Side-chain changes in a nanobody designed against YajA

The target was the YajA protein from Enterobacterales: MKNDNVFEINLTPENIKRLRIAAGLTLKECANIFGISLRGWQKKEESNTVNSRGITKGEYLYLLLLSREHPEFILKKRDNTEK

The starting nanobody, numbered sequentially along its chain, was: EVQLVESGGGVVQPGGSLRLSCAASGFTFSDYNMYWYRQAAGIERELIASIREIGRPGYVDSVKGRFTISRDNSENTMYLQMNSLRAEDTGLYYCAKLRRRRGISPVSNVKKFLVWGQGTLVTVSS

Computed backbone of the complex, before any changes:
Amino acid sequence: MKNDNVFEINLTPENIKRLRIAAGLTLKECANIFGISLRGWQKKEESNTVNSRGITKGEYLYLLLLSREHPEFILKKRDNTEK
Amino acid sequence: EVQLVESGGGVVQPGGSLRLSCAASGFTFSDYNMYWYRQAAGIERELIASIREIGRPGYVDSVKGRFTISRDNSENTMYLQMNSLRAEDTGLYYCAKLRRRRGISPVSNVKKFLVWGQGTLVTVSS
């Protein structure tokens, strides 16, 4: 029996996609930000178990910051992008 | 009680435009990211657009360049401007927000952590 509470942050491809869209990022921008290939990122968002890839805990937490869904912290840009 | 009420759906010809509204109440609207989903017959609801509390939008590829999401925090309302409509855009359109989980889903089913409106029907047909 699989343990659903393992701390790999049990994200579905659908939830990964939702967080990327909420962050306002394209697939290519996400791949660049996380330092992986475009295809590597695309596999994280595919529901097909043969091609799908998970998301690391660090990637998940950074996506939470980028999408403004992190429970404790807010990511702020340096001032030259806000003004 | 949290309520999300969609409106603005209707019948339109291909290439036409519609503007959807989502009126929100029962929570602090300006604190939440908001989402549009749609559901075609026989298919699960799919995310199409999001807007952060600070107004930054995000779109899935199939609607980018055709749809524009916006929000008016003073009116507690989110909008979806849909241009260049296609037959494949036909479906029920839902607004949604997170139920206010701390950003972690123990079973990874995000749809259980969303609060949904009742939907507004968009039909694109000649």
């Amino acid at each position: 029996m699989k343990n659903d509470n393992v701390f790999e942050i049990n994200l579905t491809p659908e939830n990964i996609k939702r967080l990327r869209i909420a962050a306002g990022l394209t697939l290519k921008e996400c791949a660049n930000i996380f330092g992986i290939s475009l295809r590597g990122w695309q596999k994280k968002e595919e529901s097909n178990t043969v091609n799908s890839r998970g998301i690391t805990k660090g990637e998940y937490l950074y996506l939470l910051l980028l999408s403004r869904e992190h429970p404790e912290f807010i990511l702020k840009k340096r001032d030259n992008t806000e003004k | 009680e949290v309520q999300l009420v969609e409106s603005g759906g209707g019948v339109v010809q291909p290439g036409g435009s519609l503007r959807l509204s989502c009126a929100a109440s029962g929570f602090t609207f300006s604190d939440y990211n908001m989402y549009w989903y749609r559901q075609a017959a026989g298919i699960e609801r799919e995310l199409i657009a999001s807007i952060r509390e600070i107004g930054r939008p995000g779109y899935v590829d199939s609607v980018k360049g055709r749809f524009t999401i916006s929000r008016d925090n003073s009116e507690n309302t989110m909008y979806l401007q849909m241009n260049s409509l296609r037959a494949e855009d036909t479906g029920l359109y839902y607004c949604a927000k997170l139920r206010r989980r701390r950003g972690i889903s123990p079973v990874s089913n995000v749809k259980k952590f969303l609060v949904w409106g009742q939907g507004t029907l968009v039909t694109v047909s000649s």

All structures and binding outcomes described here were predicted by computation, and none was measured in an experiment.

Our calculations indicated that G58->V, in CDR2, strongly disfavored complex formation relative to the starting design. Binder G58 had lain against target I21 and G24 with only slight contact, and the valine variant could not be placed reliably on the target. A branched side chain may have lacked room there, or the loop may have needed the backbone freedom of glycine. The starting design remained the current lead.

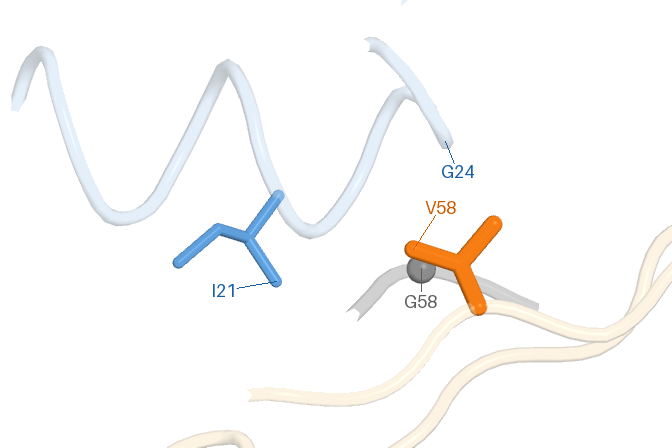
G58->V beside target I21 and G24, with the old side chain in gray, the new one in orange and target residues in blue. Here and below, any dashes link polar atoms that lie close in one sampled model; a bond that most other predictions lack is treated as absent in the text.

In the model, G103->S with V107->F, both in CDR3, appeared to leave the nanobody worse at binding than the current lead. Binder G103 had only grazed target E69, as binder V107 had target N10. The variant had no dependable pose, and such light contacts did not explain the loss. Neither change was kept.

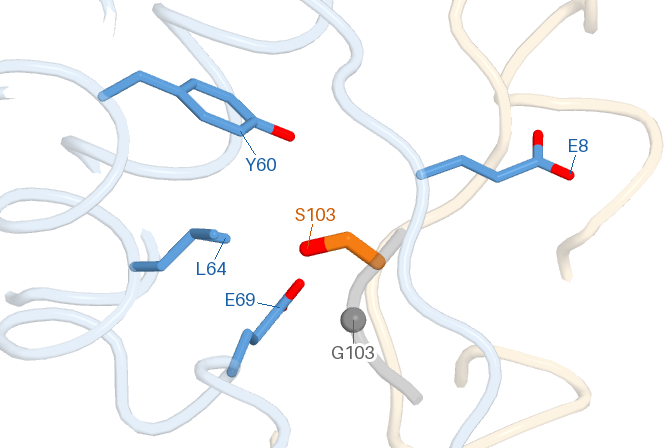
G103->S with target E8, Y60, L64 and E69.

Swapping in N33->S in CDR1 and R102->Y in CDR3 gave a weaker predicted binder than the current lead. Binder N33 had hydrogen-bonded to target E69 and the backbone of target S67, while binder R102 had rested against target P71. The shorter serine may have failed to reach those partners, but the variant's placement was uncertain and either change could have been responsible. Both were dropped.

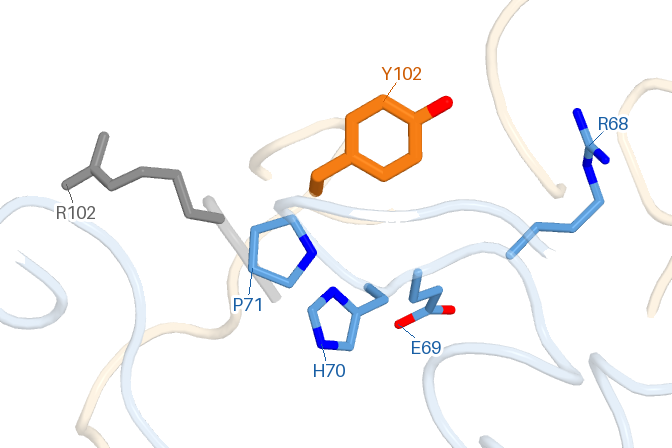
R102->Y near target R68, E69, H70 and P71.

Predicted binding went up with the CDR3 changes S108->G and F113->L. Binder S108 had merely brushed target N10 and T12, whereas G108 made a backbone hydrogen bond to N10. Binder F113 had had no lasting contact, but L113 packed against target E8 and N10, and binder I104 also reached target N3. The smaller residues may have let the loop settle closer, although their contributions could not be separated. This variant became the current lead.

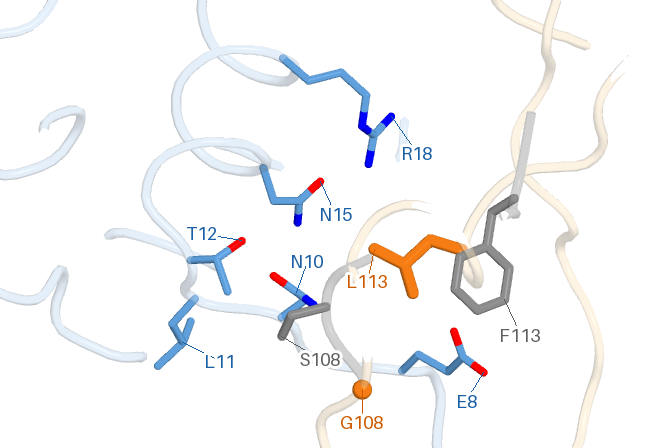
F113->L and S108->G with target E8, N10, T12 and neighboring residues.

Against the target, the variant carrying S50->R and R52->L in CDR2 was predicted to perform far worse than the current lead. Binder S50 had hydrogen-bonded to the backbone of target I21 and touched A22. Binder R52 had bonded to the target backbone at A22, A23 and L66 and leaned on A23 and R68. No convincing complex emerged, plausibly because arginine could not fit where serine had sat so close to the helix. The pair was discarded.

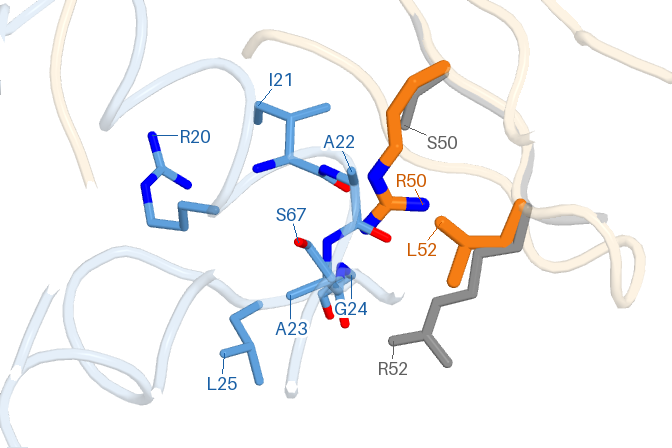
R52->L and S50->R laid onto the earlier design's pose, beside target R20 through L25 and S67.

The calculations indicated that Y35->V in CDR1, together with S50->W, strongly disfavored complex formation, so the current lead stood. Binder Y35 had both hydrogen-bonded to target R18 and E69 and packed against R18, A22 and E69. Valine offers neither the hydroxyl nor the broad ring for that double role, and tryptophan put bulk at binder position 50, as arginine had. Either could explain the lack of a reliable pose.

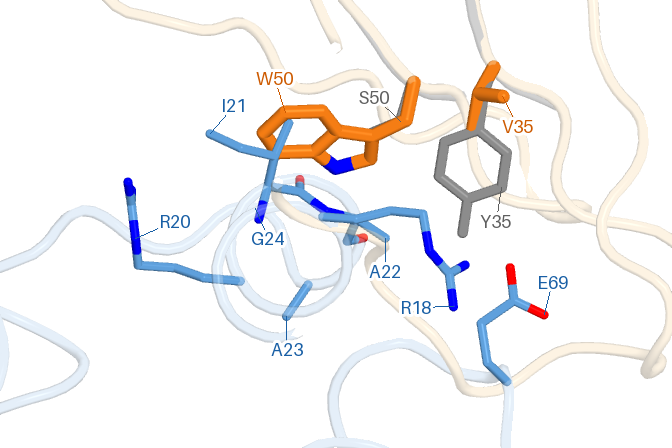
S50->W and Y35->V superimposed on the earlier design's pose, with target R18, I21, A22 and E69.

In the model, E53->W in CDR2 with L98->R in CDR3 appeared to leave the nanobody much worse at binding than the current lead. Binder E53 had formed a salt bridge with target R68, and binder L98 had lain against target E69. Tryptophan removed the complementary charge, while arginine may have crowded the interface or been repelled by nearby target R18. Without a trustworthy pose these remained inferences, and neither change was retained.

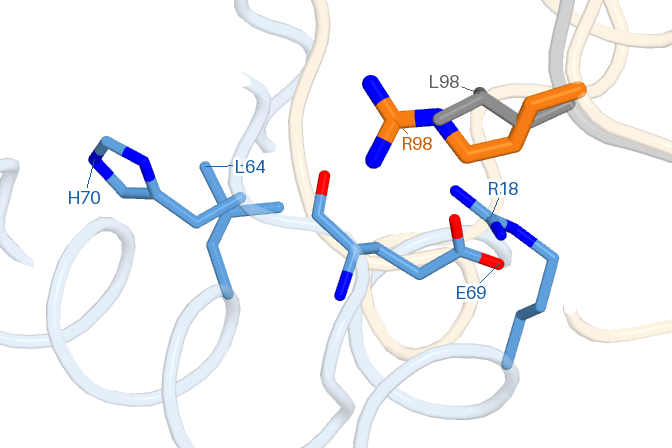
L98->R laid onto the earlier design's pose, among target R18, L64, E69 and H70.

With E53->S and the CDR3 change L114->H, the nanobody ended up a weaker predicted binder, and the current lead was kept. Binder S53 lost the salt bridge and scarcely reached target R68, while binder H114 gave up most of leucine's packing against target R18. The pose shifted, adding a backbone hydrogen bond between binder G103 and target E69 but costing contacts at binder N33, R52 and I104. Loss of the acid at position 53 had again accompanied a decline, though again alongside another change.

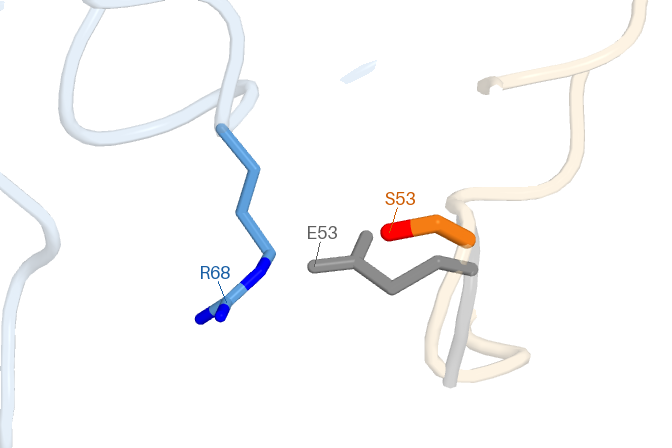
E53->S facing target R68.

Computed binding stayed about the same with R52->G and G103->Y. Binder G52 kept none of the arginine's contacts, but binder Y103 packed against target L61 and P71. In the altered pose, binder R56 took over contacts with target A23 and the L66 backbone, binder I104 and L113 lost their packing, and binder E44 approached the like-charged target E14. Gains and losses seemed to cancel, and the current lead was unchanged.

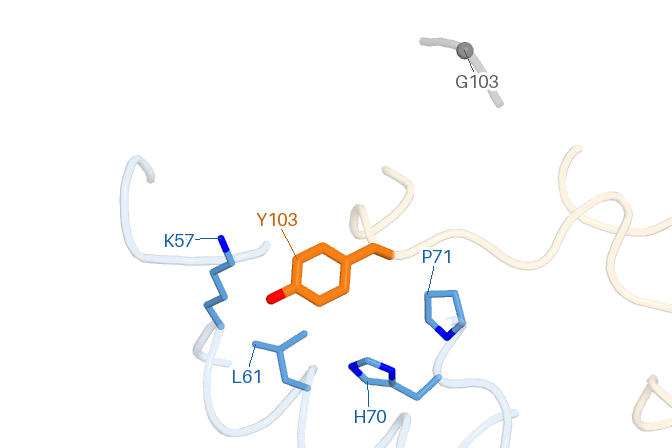
G103->Y with target K57, L61, H70 and P71, the old binder laid onto the new pose.

The variant with N33->H and the CDR2 change I54->E was predicted to perform worse than the current lead. Binder H33 rested on target R68 and E69 but lacked asparagine's hydrogen bonds. Binder E54, like the isoleucine before it, hardly met target R68, so its charge earned no salt bridge. As the pose moved, binder G103 gained a backbone bond to target E69, while binder Y35, S50 and R52 lost contacts with target A22. Those losses probably outweighed the gains, and the variant was set aside.

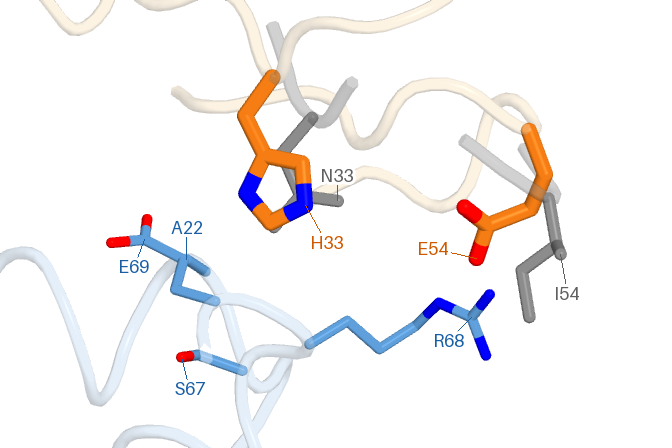
N33->H and I54->E with target A22, S67, R68 and E69.

Our calculations indicated that L98->H alone strongly disfavored complex formation, leaving the current lead in place. Binder L98 had packed against target E69, and with histidine no credible pose was found. Because this change came by itself, it showed that position 98 was sensitive. A rigid, polar ring was probably a poor match for a space that suited an aliphatic side chain, consistent with the earlier arginine variant.

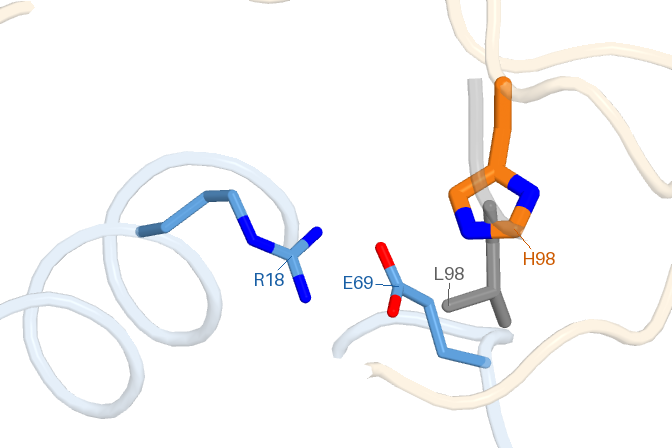
L98->H near target R18 and E69.

In the model, the CDR3 changes N109->A and L113->K appeared to leave the nanobody far worse at binding than the current lead. Binder N109 had only skimmed target N10, whereas binder L113 had sat against target E8 and N10. Lysine might have been expected to pair with E8, but the variant had no well-defined placement. The cost of partly burying a charge, or a change in loop shape, could have been responsible. Neither change went forward.

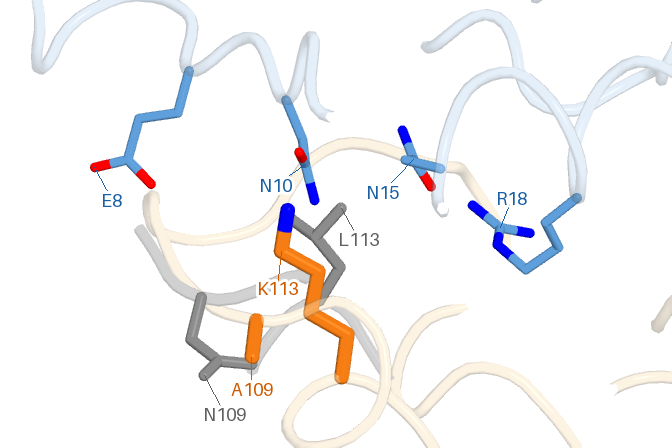
L113->K and N109->A with target E8, N10, N15 and R18.

Swapping in R52->N produced a stronger predicted binder, which became the current lead. Binder N52 still packed against target R68 but gave up the hydrogen bonds to the target backbone. Binder N33 and I104 also lost some packing, and binder E44 drew near target E14, so the contacts alone did not explain the gain. One possibility was that removing a long, positive side chain from beside target R68 relieved repulsion.

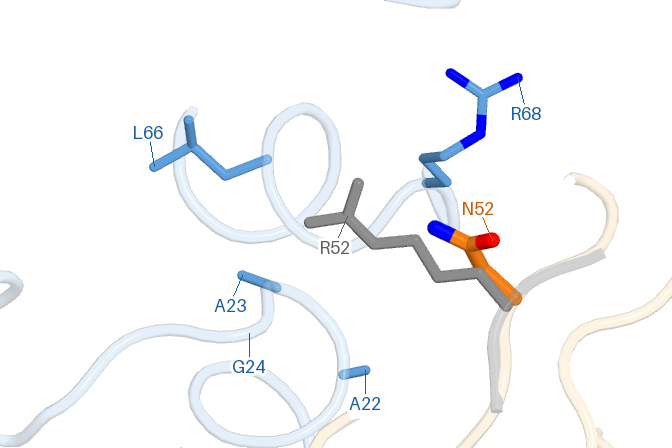
R52->N with target A22, A23, G24, L66 and R68.

Predicted binding held roughly steady with the CDR3 changes S105->N and V110->K, which were not adopted. Where binder S105 had packed against target E8, N105 made a backbone-to-backbone hydrogen bond with it. Binder K110 lost valine's packing against target E14 and N15 and found no steady partner, despite the opposite charge on E14. The pose shifted, and new contacts from binder R102 to target E69, H70 and P71 may have offset packing lost at binder Y35 and L113.

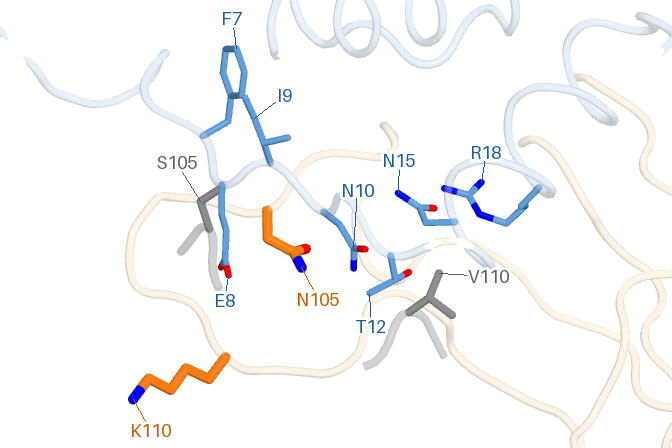
S105->N and V110->K with target E8, N10, N15 and neighboring residues.

Against the target, the variant with E53->D and G108->S was predicted to perform better than the current lead. Binder D53 kept the salt bridge to target R68 on a shorter side chain, without glutamate's packing. The restored binder S108 lost the backbone bond to target N10 and only grazed T12, and in the shifted pose binder L113 came away from target E8 and N10. These contacts offered no clear reason for the gain, although a shorter acid may lose less flexibility on pairing. Both changes were carried into the current lead.

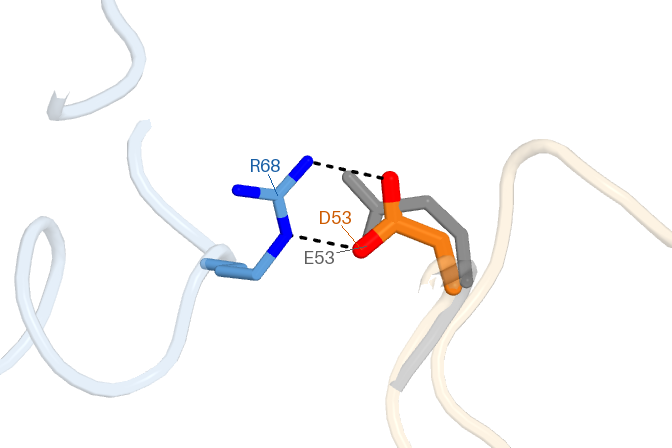
E53->D facing target R68.

The calculations indicated that L98->V with I104->L, both in CDR3, was about neutral toward complex formation. Binder L98 had by then only lightly touched target R18 and E69, and after a shift in pose both V98 and binder N33 packed against E69. Binder L104 lost isoleucine's backbone hydrogen bond to target Y60 and just brushed target N5. The apparent tolerance of valine fitted an aliphatic preference at position 98, but the current lead was retained.

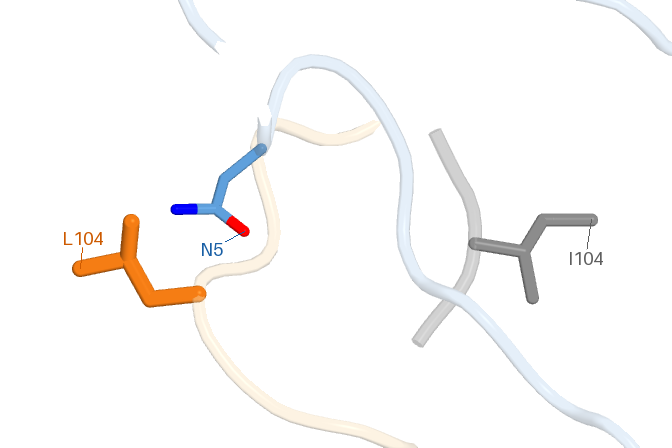
I104->L near target N5, the old binder laid onto the new pose.

In the model, the CDR3 changes P106->R and V110->P appeared to leave the nanobody no better or worse at binding than the current lead. Binder P106 had made glancing contact with target I9, N10 and L11, whereas R106 formed a salt bridge with target D4. Binder P110 rested on target T12 in place of valine's contacts with E14 and N15. An exposed salt bridge often adds little because water competes for both charges, which may have applied here. The changes were not kept.

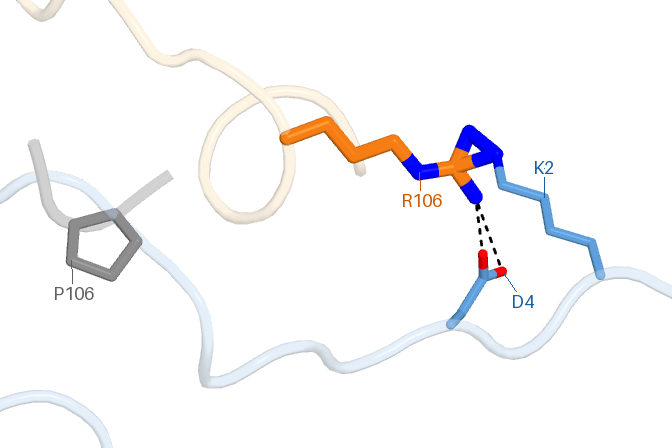
P106->R with target K2 and D4, the old binder laid onto the new pose.

The best design overall differed from the start by R52->N, E53->D and F113->L. It was predicted to bind far better than the starting nanobody, with moderate confidence in the modelled interface. Its sequence was: EVQLVESGGGVVQPGGSLRLSCAASGFTFSDYNMYWYRQAAGIERELIASINDIGRPGYVDSVKGRFTISRDNSENTMYLQMNSLRAEDTGLYYCAKLRRRRGISPVSNVKKLLVWGQGTLVTVSS

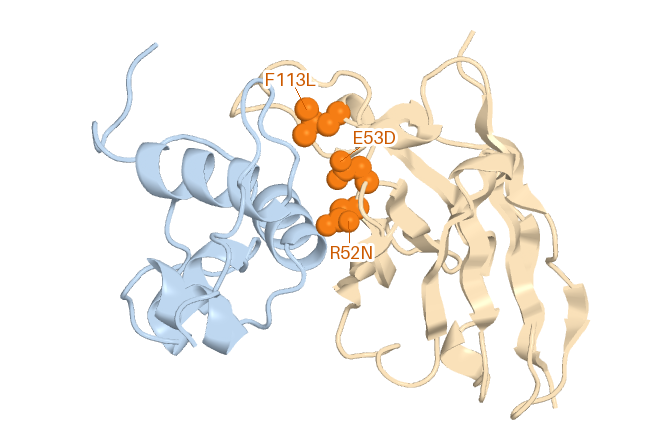
The whole final complex, with the target in pale blue, the binder in pale orange and the side chains that differ from the start as orange spheres.

The predictions favored a binder that covered both the target helix from E14 to A22 and the target segment from S67 to E69. Binder Y35 bridged them, its ring and hydroxyl engaging target R18, A22 and E69. The small, polar binder S50 bonded to the helix backbone, and the hydrophobic framework residues L47 and V60 covered target I21. Around target S67 and R68, the preferred binder residues were a hydrogen-bonding asparagine at 33, asparagine rather than arginine at 52, an acid at 53 and isoleucine at 54. In CDR3, the predictions favored an aliphatic residue at 98 and possibly leucine at 113, while positions 104, 105, 106 and 110 tolerated the paired changes tried.

The clearest things to avoid in the binder, according to the predictions, were valine in place of G58 and histidine at 98, each tested alone. Paired changes also argued, less directly, against bulk at 50, loss of Y35 or N33, removal of the negative charge at 53, and a positive charge at 98 or 113.